# Mutating a nanobody against GlnR

The target is the bacterial HTH-type transcriptional regulator GlnR.

Target sequence: MSLSKITAHMVKIDPDMPLYSIGVVEDILGIPQRILRTYEEKGVIRPSRSDTNRRLYSQTDLSKIQYVHYLTHIKKVNLSGVKEIFDLLGKIPAEAREIILAESEQEIQALSEEKKKILHEGAEDIEKEILTK

Starting nanobody, numbered sequentially: QVQLQESGGGLVQAGGSLRLSCAASRSLSINTTMNWYRQPPGMQRELVATIIVDNIANYADSVKGRFTISRDRARNTVYLQMNSLKPEDTGVYYCNADVTWPFGPDTYEYWGQGTQVTVSS

This is the structural model for those sequences.
């Protein structure tokens, strides 16, 4: 391995490294912690645990959470549908997957803060149906 | 389909500073790692700085304390502030976006065309 390849290996950040607390994830994504906990309870997202048993999320977890939230709260897909969509997305080329993820994030970013609040407020009955196994 | 456009390169005396910019043609997904590579004359391209979401960053030992990577997500732009430049920092600097698939090990990369940095002694 060349010196440049050794340097690259030591500089890169593992996207699966657990880095983010649940409060930081909420701050980054704008997704309430109650929803993040429900995703774990239902087995859709499985964050690591610290030595003190606190949830730690990776960069990969953040992207997964954002897309799950898009499917459940914007597209109104239940968890069974989410799991099937994940399986299907895993079978298409990486560039196509990146485009799909980026388009969902653009749709989220286009929402006003007022619309984001409405999306989460009063959604508890729908969330119960969508997030129930 | 993303275009990365570097700018801010040029000729500078040793000890000087430059700020490189990398503008993306659209926003990239949150699982995108942004990188700066450089290729010194006659050498292989090497990773010098990386940044992920929430401005978590890492650096090659040769640039730690002198270079700072940062990201403006609203402008789809990543920066490399290069201070205390040395002749050894001379090379073509490339912006790179490495997109990790969140449901498996696959990645996809976008590369800029590069910007020349020349540090005279």
């Amino acid at each position: 391995m060349s010196l440049s390849k050794i340097t690259a290996h030591m500089v890169k950040i593992d996207p699966d490294m657990p880095l983010y607390s649940i409060g930081v994830v909420e701050d980054i994504l704008g997704i309430p912690q109650r929803i993040l906990r429900t995703y774990e309870e239902k087995g859709v997202i499985r964050p690591s645990r610290s030595d003190t048993n606190r949830r730690l999320y990776s960069q990969t977890d953040l992207s997964k959470i954002q897309y799950v939230h898009y499917l459940t709260h914007i597209k109104k897909v239940n968890l069974s549908g989410v799991k099937e969509i994940f399986d299907l997305l895993g079978k298409i080329p990486a560039e196509a997957r990146e485009i799909i993820l980026a388009e969902s994030e653009q749709e989220i970013q286009a929402l006003s803060e007022e619309k984001k609040k409405i999306l989460h407020e009063g959604a508890e009955d729908i969330e119960k149906e969508i997030l129930t196994k | 389909q993303v275009q990365l456009q570097e700018s801010g390169g040029g000729l500078v005396q040793a000890g000087g500073s430059l700020r490189l910019s990398c503008a993306a043609s659209r926003s990239l997904s949150i699982n995108t790692t942004m990188n700066w590579y450089r290729q010194p004359p006659g050498m292989q391209r090497e990773l010098v700085a990386t940044i992920i979401v929430d401005n978590i960053a890492n650096y090659a030992d040769s640039v730690k304390g002198r270079f700072t990577i940062s990201r403006d997500r609203a402008r789809n732009t990543v920066y490399l502030q290069m201070n205390s430049l040395k002749p050894e920092d001379t090379g073509v600097y490339y912006c790179n976006a490495d997109v990790t698939w969140p449901f498996g090990p696959d990645t996809y990369e976008y590369w800029g065309q590069g910007t020349q940095v020349t540090v005279s002694s």

All structures and effects here come from computational prediction, and real binding may differ.

## N31H+T107F+Y108N

In the starting nanobody, CDR1's N31 rests on GlnR's S63. In CDR3, T107 grazes target A94 and Y108 hydrogen-bonds to target E95. This candidate scores far below the start. It has no reliable pose, so the cause cannot be traced to one mutation.

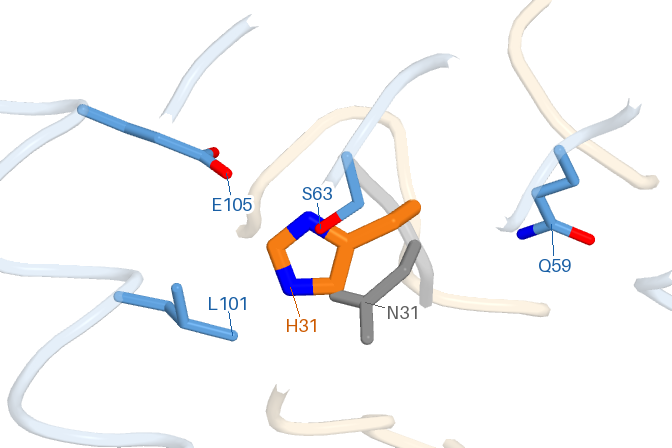
N31H overlaid on the parent pose near Q59, S63, L101 and E105, with the old side chain gray, the new one orange and target residues blue. Here and below, any dashes link polar atoms that lie close in one sampled model; the text goes by what most predictions agree on, which may be fewer bonds.

## N31Q

Here only N31, against target S63, changes. The mutation is predicted to destabilize the complex. Q31 keeps that contact and adds a backbone hydrogen bond to target Q59, while framework Q44 loses its bond to target S4. The longer side chain may fit poorly, though the contacts don't settle this.

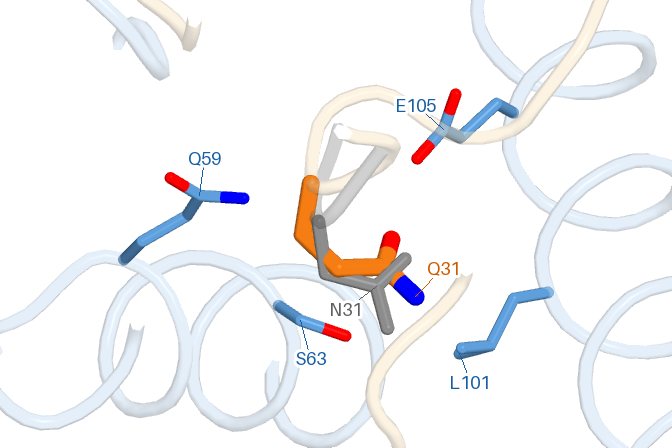
N31Q near target Q59, S63, L101 and E105.

## N31D+F103L+Y108N

Alongside N31 and Y108, this candidate replaces CDR3's F103, which lies against target K64 and F86. It falls far below the parent sequence, still the starting nanobody. No dependable pose emerges; losing both aromatic rings is one possible reason.

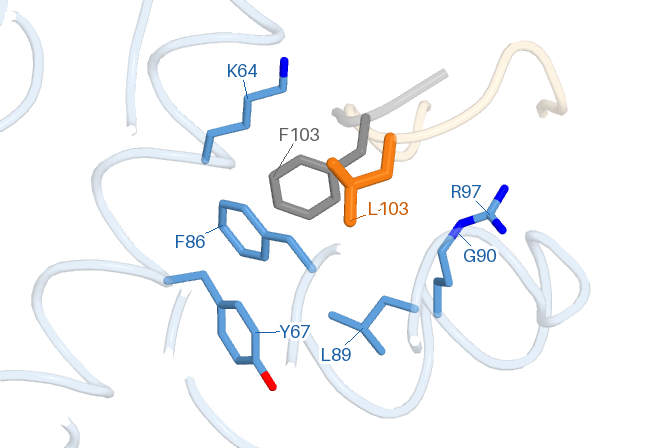
F103L near target K64, Y67, F86, L89 and R97.

## I52G+P102A+F103G

CDR2's I52 touches target I13 and Q59, while P102, next to F103, sits against target S63, K64 and L101. Trimming all three is predicted to destabilize the complex severely. The placement becomes uncertain, plausibly because nonpolar surface disappears and the loops grow more flexible.

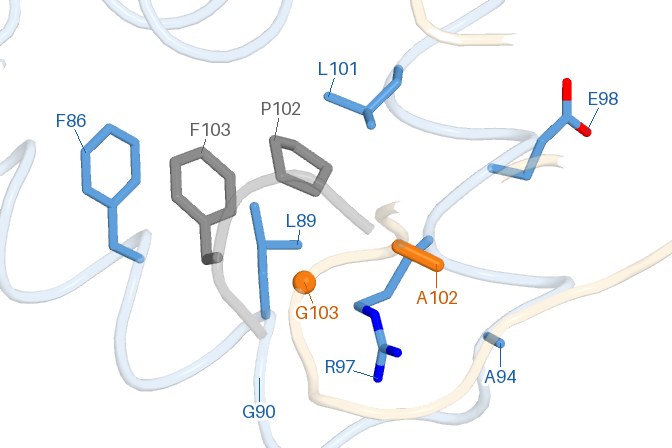
P102A and F103G overlaid on the parent pose near target F86, L89, R97 and L101.

## S29H+T50L+Y108F

CDR1's S29 skims the target helix spanning E98 to E105, CDR2's T50 contacts target V11 and I13, and Y108 bonds to target E95. The result scores far below the parent sequence. In a shifted pose, H29 meets target S63 and L101, L50 meets M10 and I13, and F108 meets A94 and E98. Binder I30 loses its backbone bond to target E105, which may contribute.

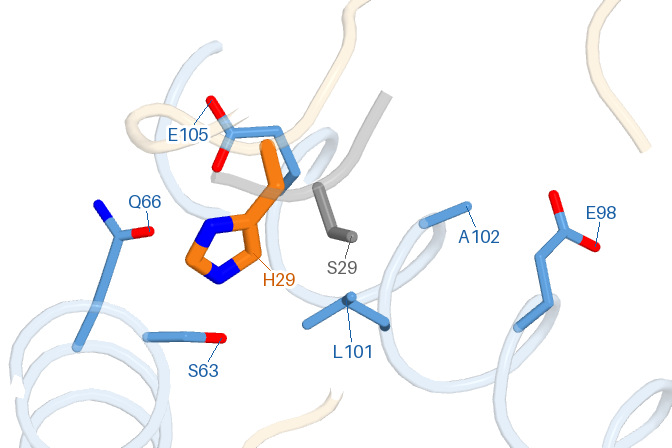
S29H near target S63, E98, L101 and E105.

## I30A+Y59S+P102L

CDR1's I30 nestles against target L62, S63 and E105, CDR2's Y59 brushes target V11, and P102 covers target S63, K64 and L101. A large predicted destabilization follows. There is no trustworthy pose, but alanine probably cannot fill the space I30 occupies.

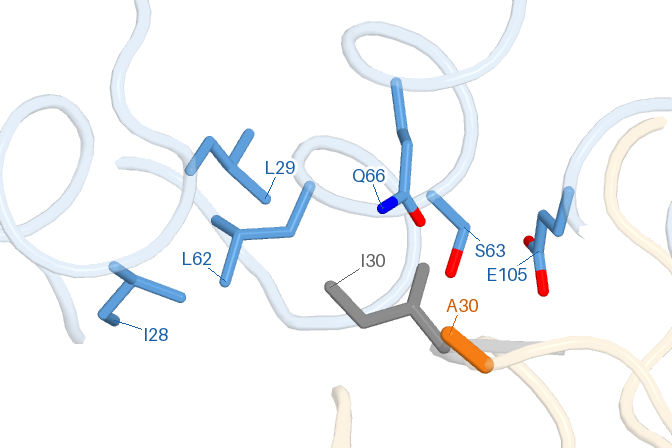
I30A near target I28, L62, S63 and E105.

## N31G+V53P+Y108F

CDR2's V53 contacts target Y20 and L62, N31 touches target S63, and Y108 bonds to target E95. This candidate scores above the start and becomes the parent sequence.

The pose shifts, and G31's backbone bonds to target Q59 and S63. P53 retains a backbone bond to target Y20 and lies against Q59 and L62, while F108 rests on target A94 and E98. Glycine may let CDR1 approach more closely, although no mutation is tested alone.

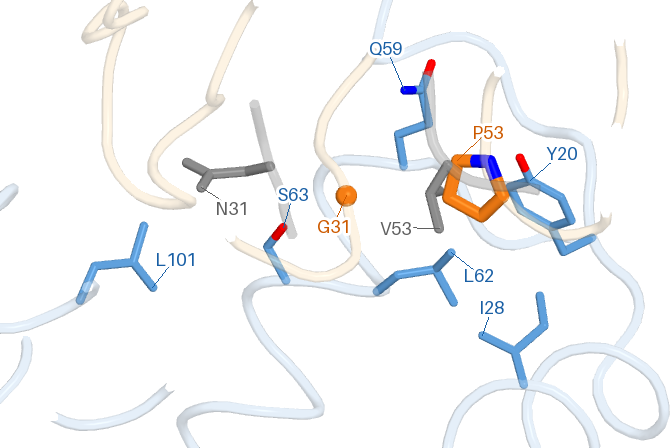
V53P and N31G near target Y20, Q59, L62 and S63.

## S29L

Binder S29 now hydrogen-bonds to target S63. Leucine is predicted to stabilize the complex and is carried forward. It packs against target S63 and L101, and its backbone bonds to E105. Covering nonpolar surface probably repays the lost serine bond. Histidine reached the same spot earlier, but it is more polar and came with other mutations.

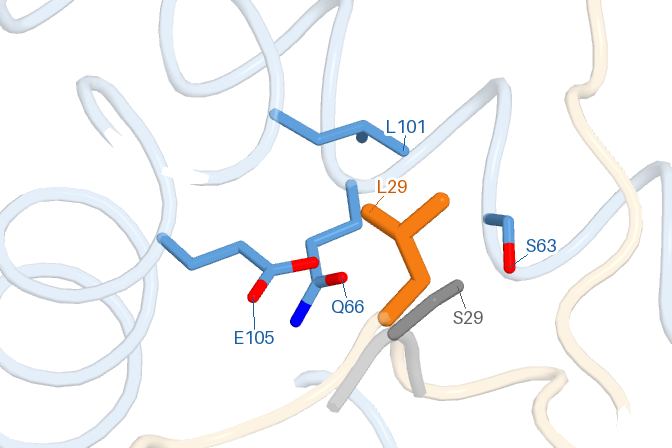
S29L near target S63, Q66, L101 and E105.

## D54G+A57T+W101I

In CDR2, D54 touches target Y20 and V24, and A57 has no stable partner. CDR3's W101 lies across target L89, R97 and L101. The combination scores above the parent sequence and replaces it.

I101 contacts target R97 and E98, G54 grazes target I28, and T57 remains unengaged. Binder R26 regains a salt bridge to target E98 that was lost in the pose shift. Less bulk may help the loops settle, but the credit cannot be divided.

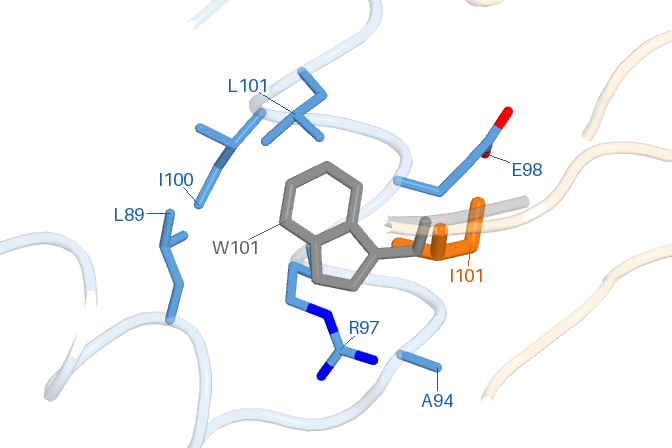
W101I near target L89, R97, E98 and L101.

## T50F+P102W+E109S

T50 lightly touches target M10 and I13. P102 adds a backbone bond to target R97 to its earlier contacts, and CDR3's E109 forms a salt bridge with target K12. Predicted stability is essentially unchanged, so the parent sequence stays. F50 packs against target M10 and I13, and W102 extends to target Y67 and F86. This aromatic packing may offset the lost salt bridge.

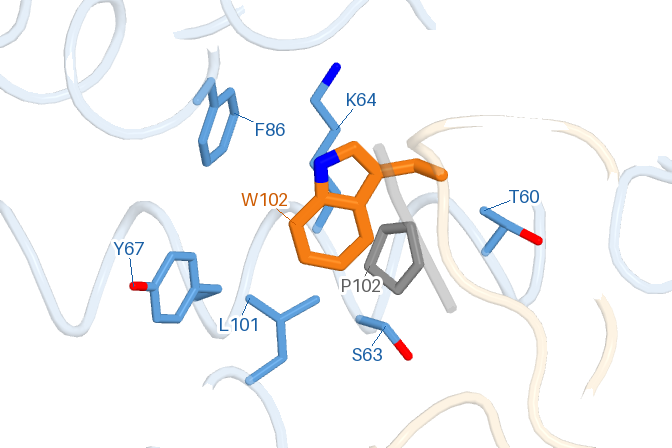
P102W near target S63, K64, Y67, F86 and L101.

## G31N+P53I+P102V

G31 bonds to target Q59 and S63, P53 contacts target I28, Q59 and L62, and P102 covers target S63, K64 and L101. Together these mutations score far below the parent sequence. I53 preserves proline's contacts, but N31 loses the backbone bonds and V102 leaves target S63 and L101. Either loss could matter.

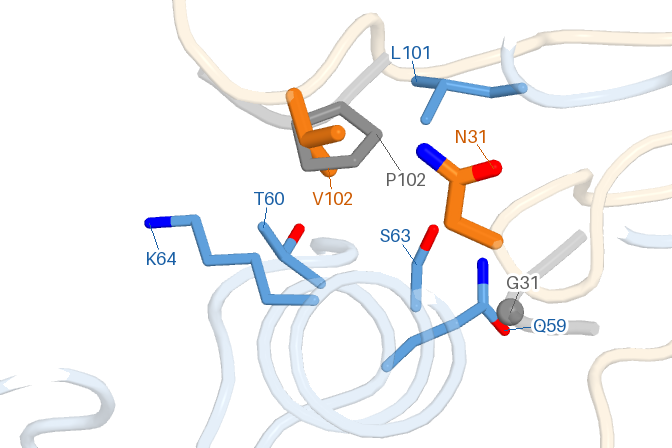
P102V and G31N near target Q59, T60, S63, K64 and L101.

## T32L

CDR1's T32 makes only glancing contact with target Q59. Leucine is predicted to destabilize the complex sharply. Its own contact is just as marginal, while binder S27 leaves target E105 and P53 leaves target I28. These changes hardly explain the drop; threonine may support the loop's shape.

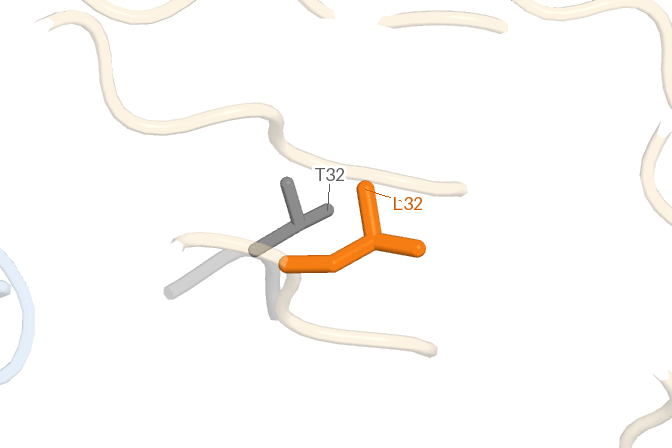
T32L, with no target residue close enough to draw.

## S27H+I101Y+G104Y

CDR1's S27 touches target E105 and Q106 and bonds to Q109. In CDR3, I101 contacts target R97 and E98, and G104 skims R97. The candidate scores below the parent sequence. H27 bonds to target Q106, Y101 bonds to E98, and Y104 packs against R97. However, backbone bonds from I30 to target E105 and P102 to target R97 disappear, suggesting that the rings displace the loops.

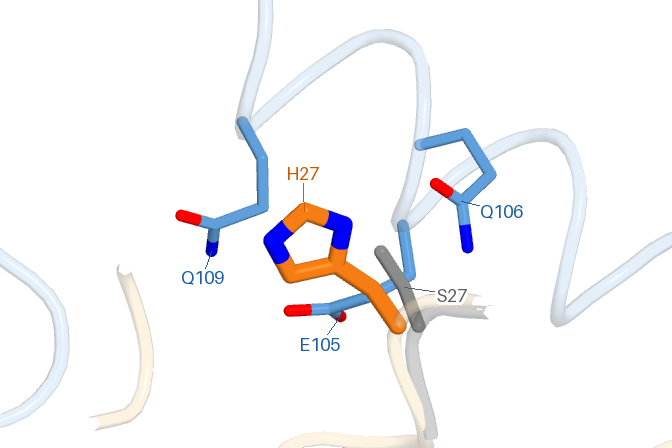
S27H near target E105, Q106 and Q109.

## G31P+D98N+F103R

G31 bonds to target Q59 and S63, CDR3's D98 pairs with target K12, and F103 sits among target K64, Y67, F86 and L89. The predicted complex is much less stable. P31, which has no backbone NH, loses glycine's bonds, and neutral N98 loses the salt bridge. R103 bonds to the backbone of target F86, but its charge may suit this largely hydrophobic patch poorly.

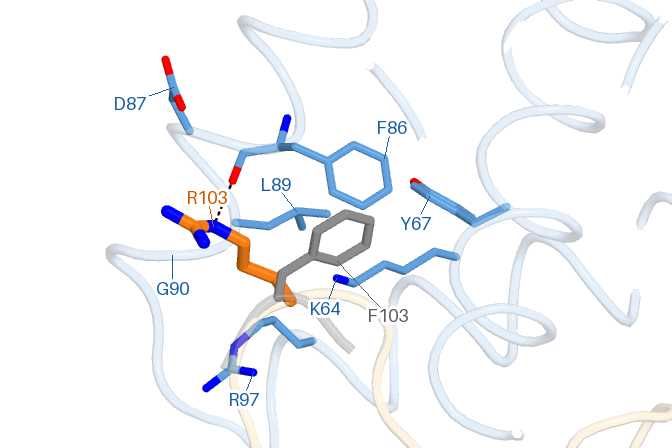
F103R near target K64, Y67, F86, L89 and R97.

## S27Q

This mutation alone replaces S27, beside target E105, Q106 and Q109. It scores level with the parent sequence and is not kept. Glutamine reproduces serine's contacts, including the Q109 hydrogen bond, so its length apparently adds little.

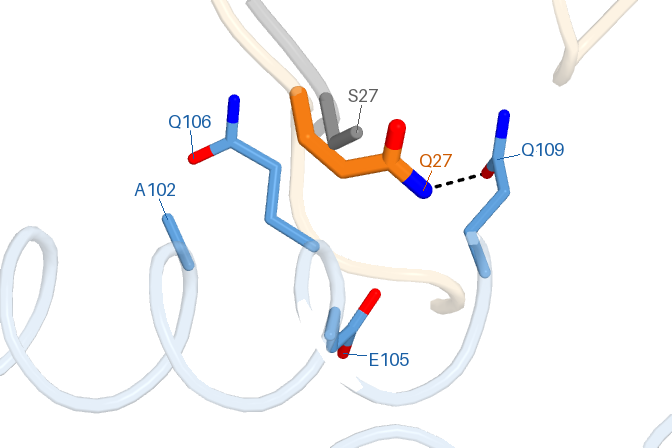
S27Q near target A102, E105, Q106 and Q109.

## S27A

Alanine removes the hydroxyl from S27, which bonds to target Q109. Predicted stability hardly moves, and the parent sequence stays. A27 still touches target E105 and Q106 without that bond, which therefore seems dispensable.

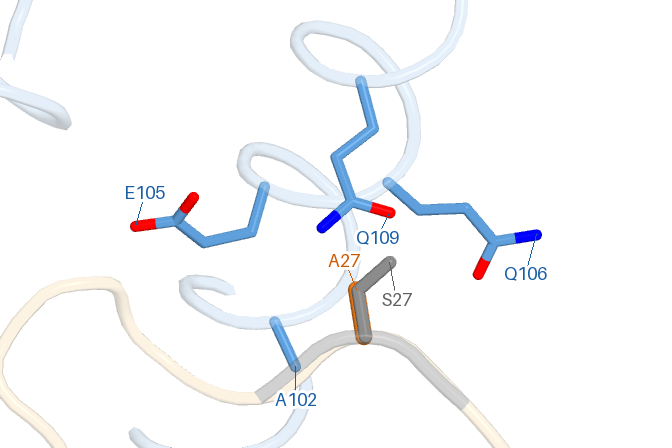
S27A near target A102, E105, Q106 and Q109.

## I30V+T33A+F103L

Binder I30 fits among target I28, L29, L62, S63 and Q66, CDR1's T33 bonds to target Q59, and F103 occupies the patch around target F86. This candidate scores far below the parent sequence. None of the new residues holds a consistent contact, suggesting that these smaller side chains together weaken the anchoring of both loops.

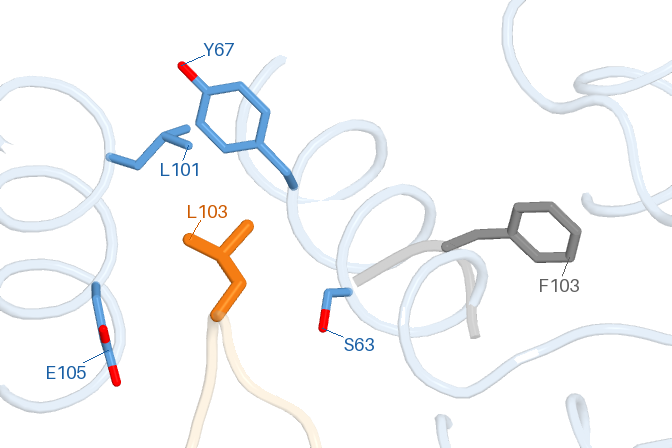
F103L near target S63, Y67, L101 and E105, with the parent laid onto the candidate's pose.

## What GlnR wants from a binder

The best design carries S29L+N31G+V53P+D54G+A57T+W101I+Y108F. It scores far above the start and has a confidently predicted interface.

Final sequence: QVQLQESGGGLVQAGGSLRLSCAASRSLLIGTTMNWYRQPPGMQRELVATIIPGNITNYADSVKGRFTISRDRARNTVYLQMNSLKPEDTGVYYCNADVTIPFGPDTFEYWGQGTQVTVSS

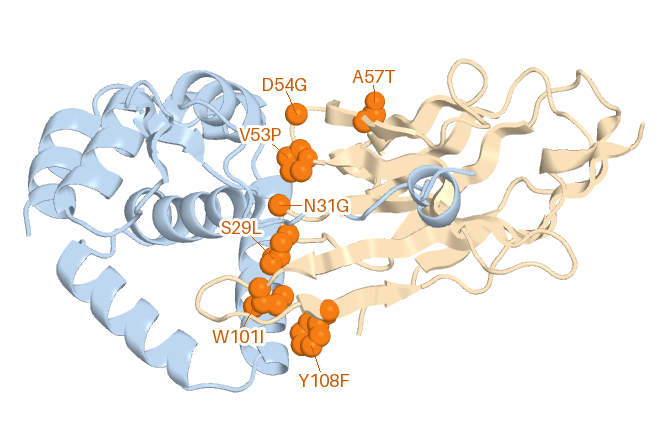
The final complex, with GlnR pale blue, the nanobody pale orange and mutated side chains as orange spheres.

In CDR1, the predictions favor leucine at 29 against target L101, the best-isolated gain, and isoleucine at 30 against target I28 and L62. They favor glycine at 31, whose backbone reaches target Q59 and S63, and threonine at 32. Position 27 tolerates serine, alanine or glutamine.

In CDR2, the favored design sets nonpolar I52 and P53 around target Q59. In CDR3, it places proline at 102 against target L101, with tryptophan tolerated in one combination, and phenylalanine at 103 against target Y67, F86 and L89. Complementary charges surround these contacts: binder R26 with target E98, framework R73 with E105, D106 with R97, and D98 and E109 with K12.

The predictions argue against leucine at 32, larger residues at 31, shrinking I30, replacing F103, and adding bulk that costs backbone hydrogen bonds. Apart from T32L and N31Q, those warnings rest on combined mutations, so individual effects remain uncertain.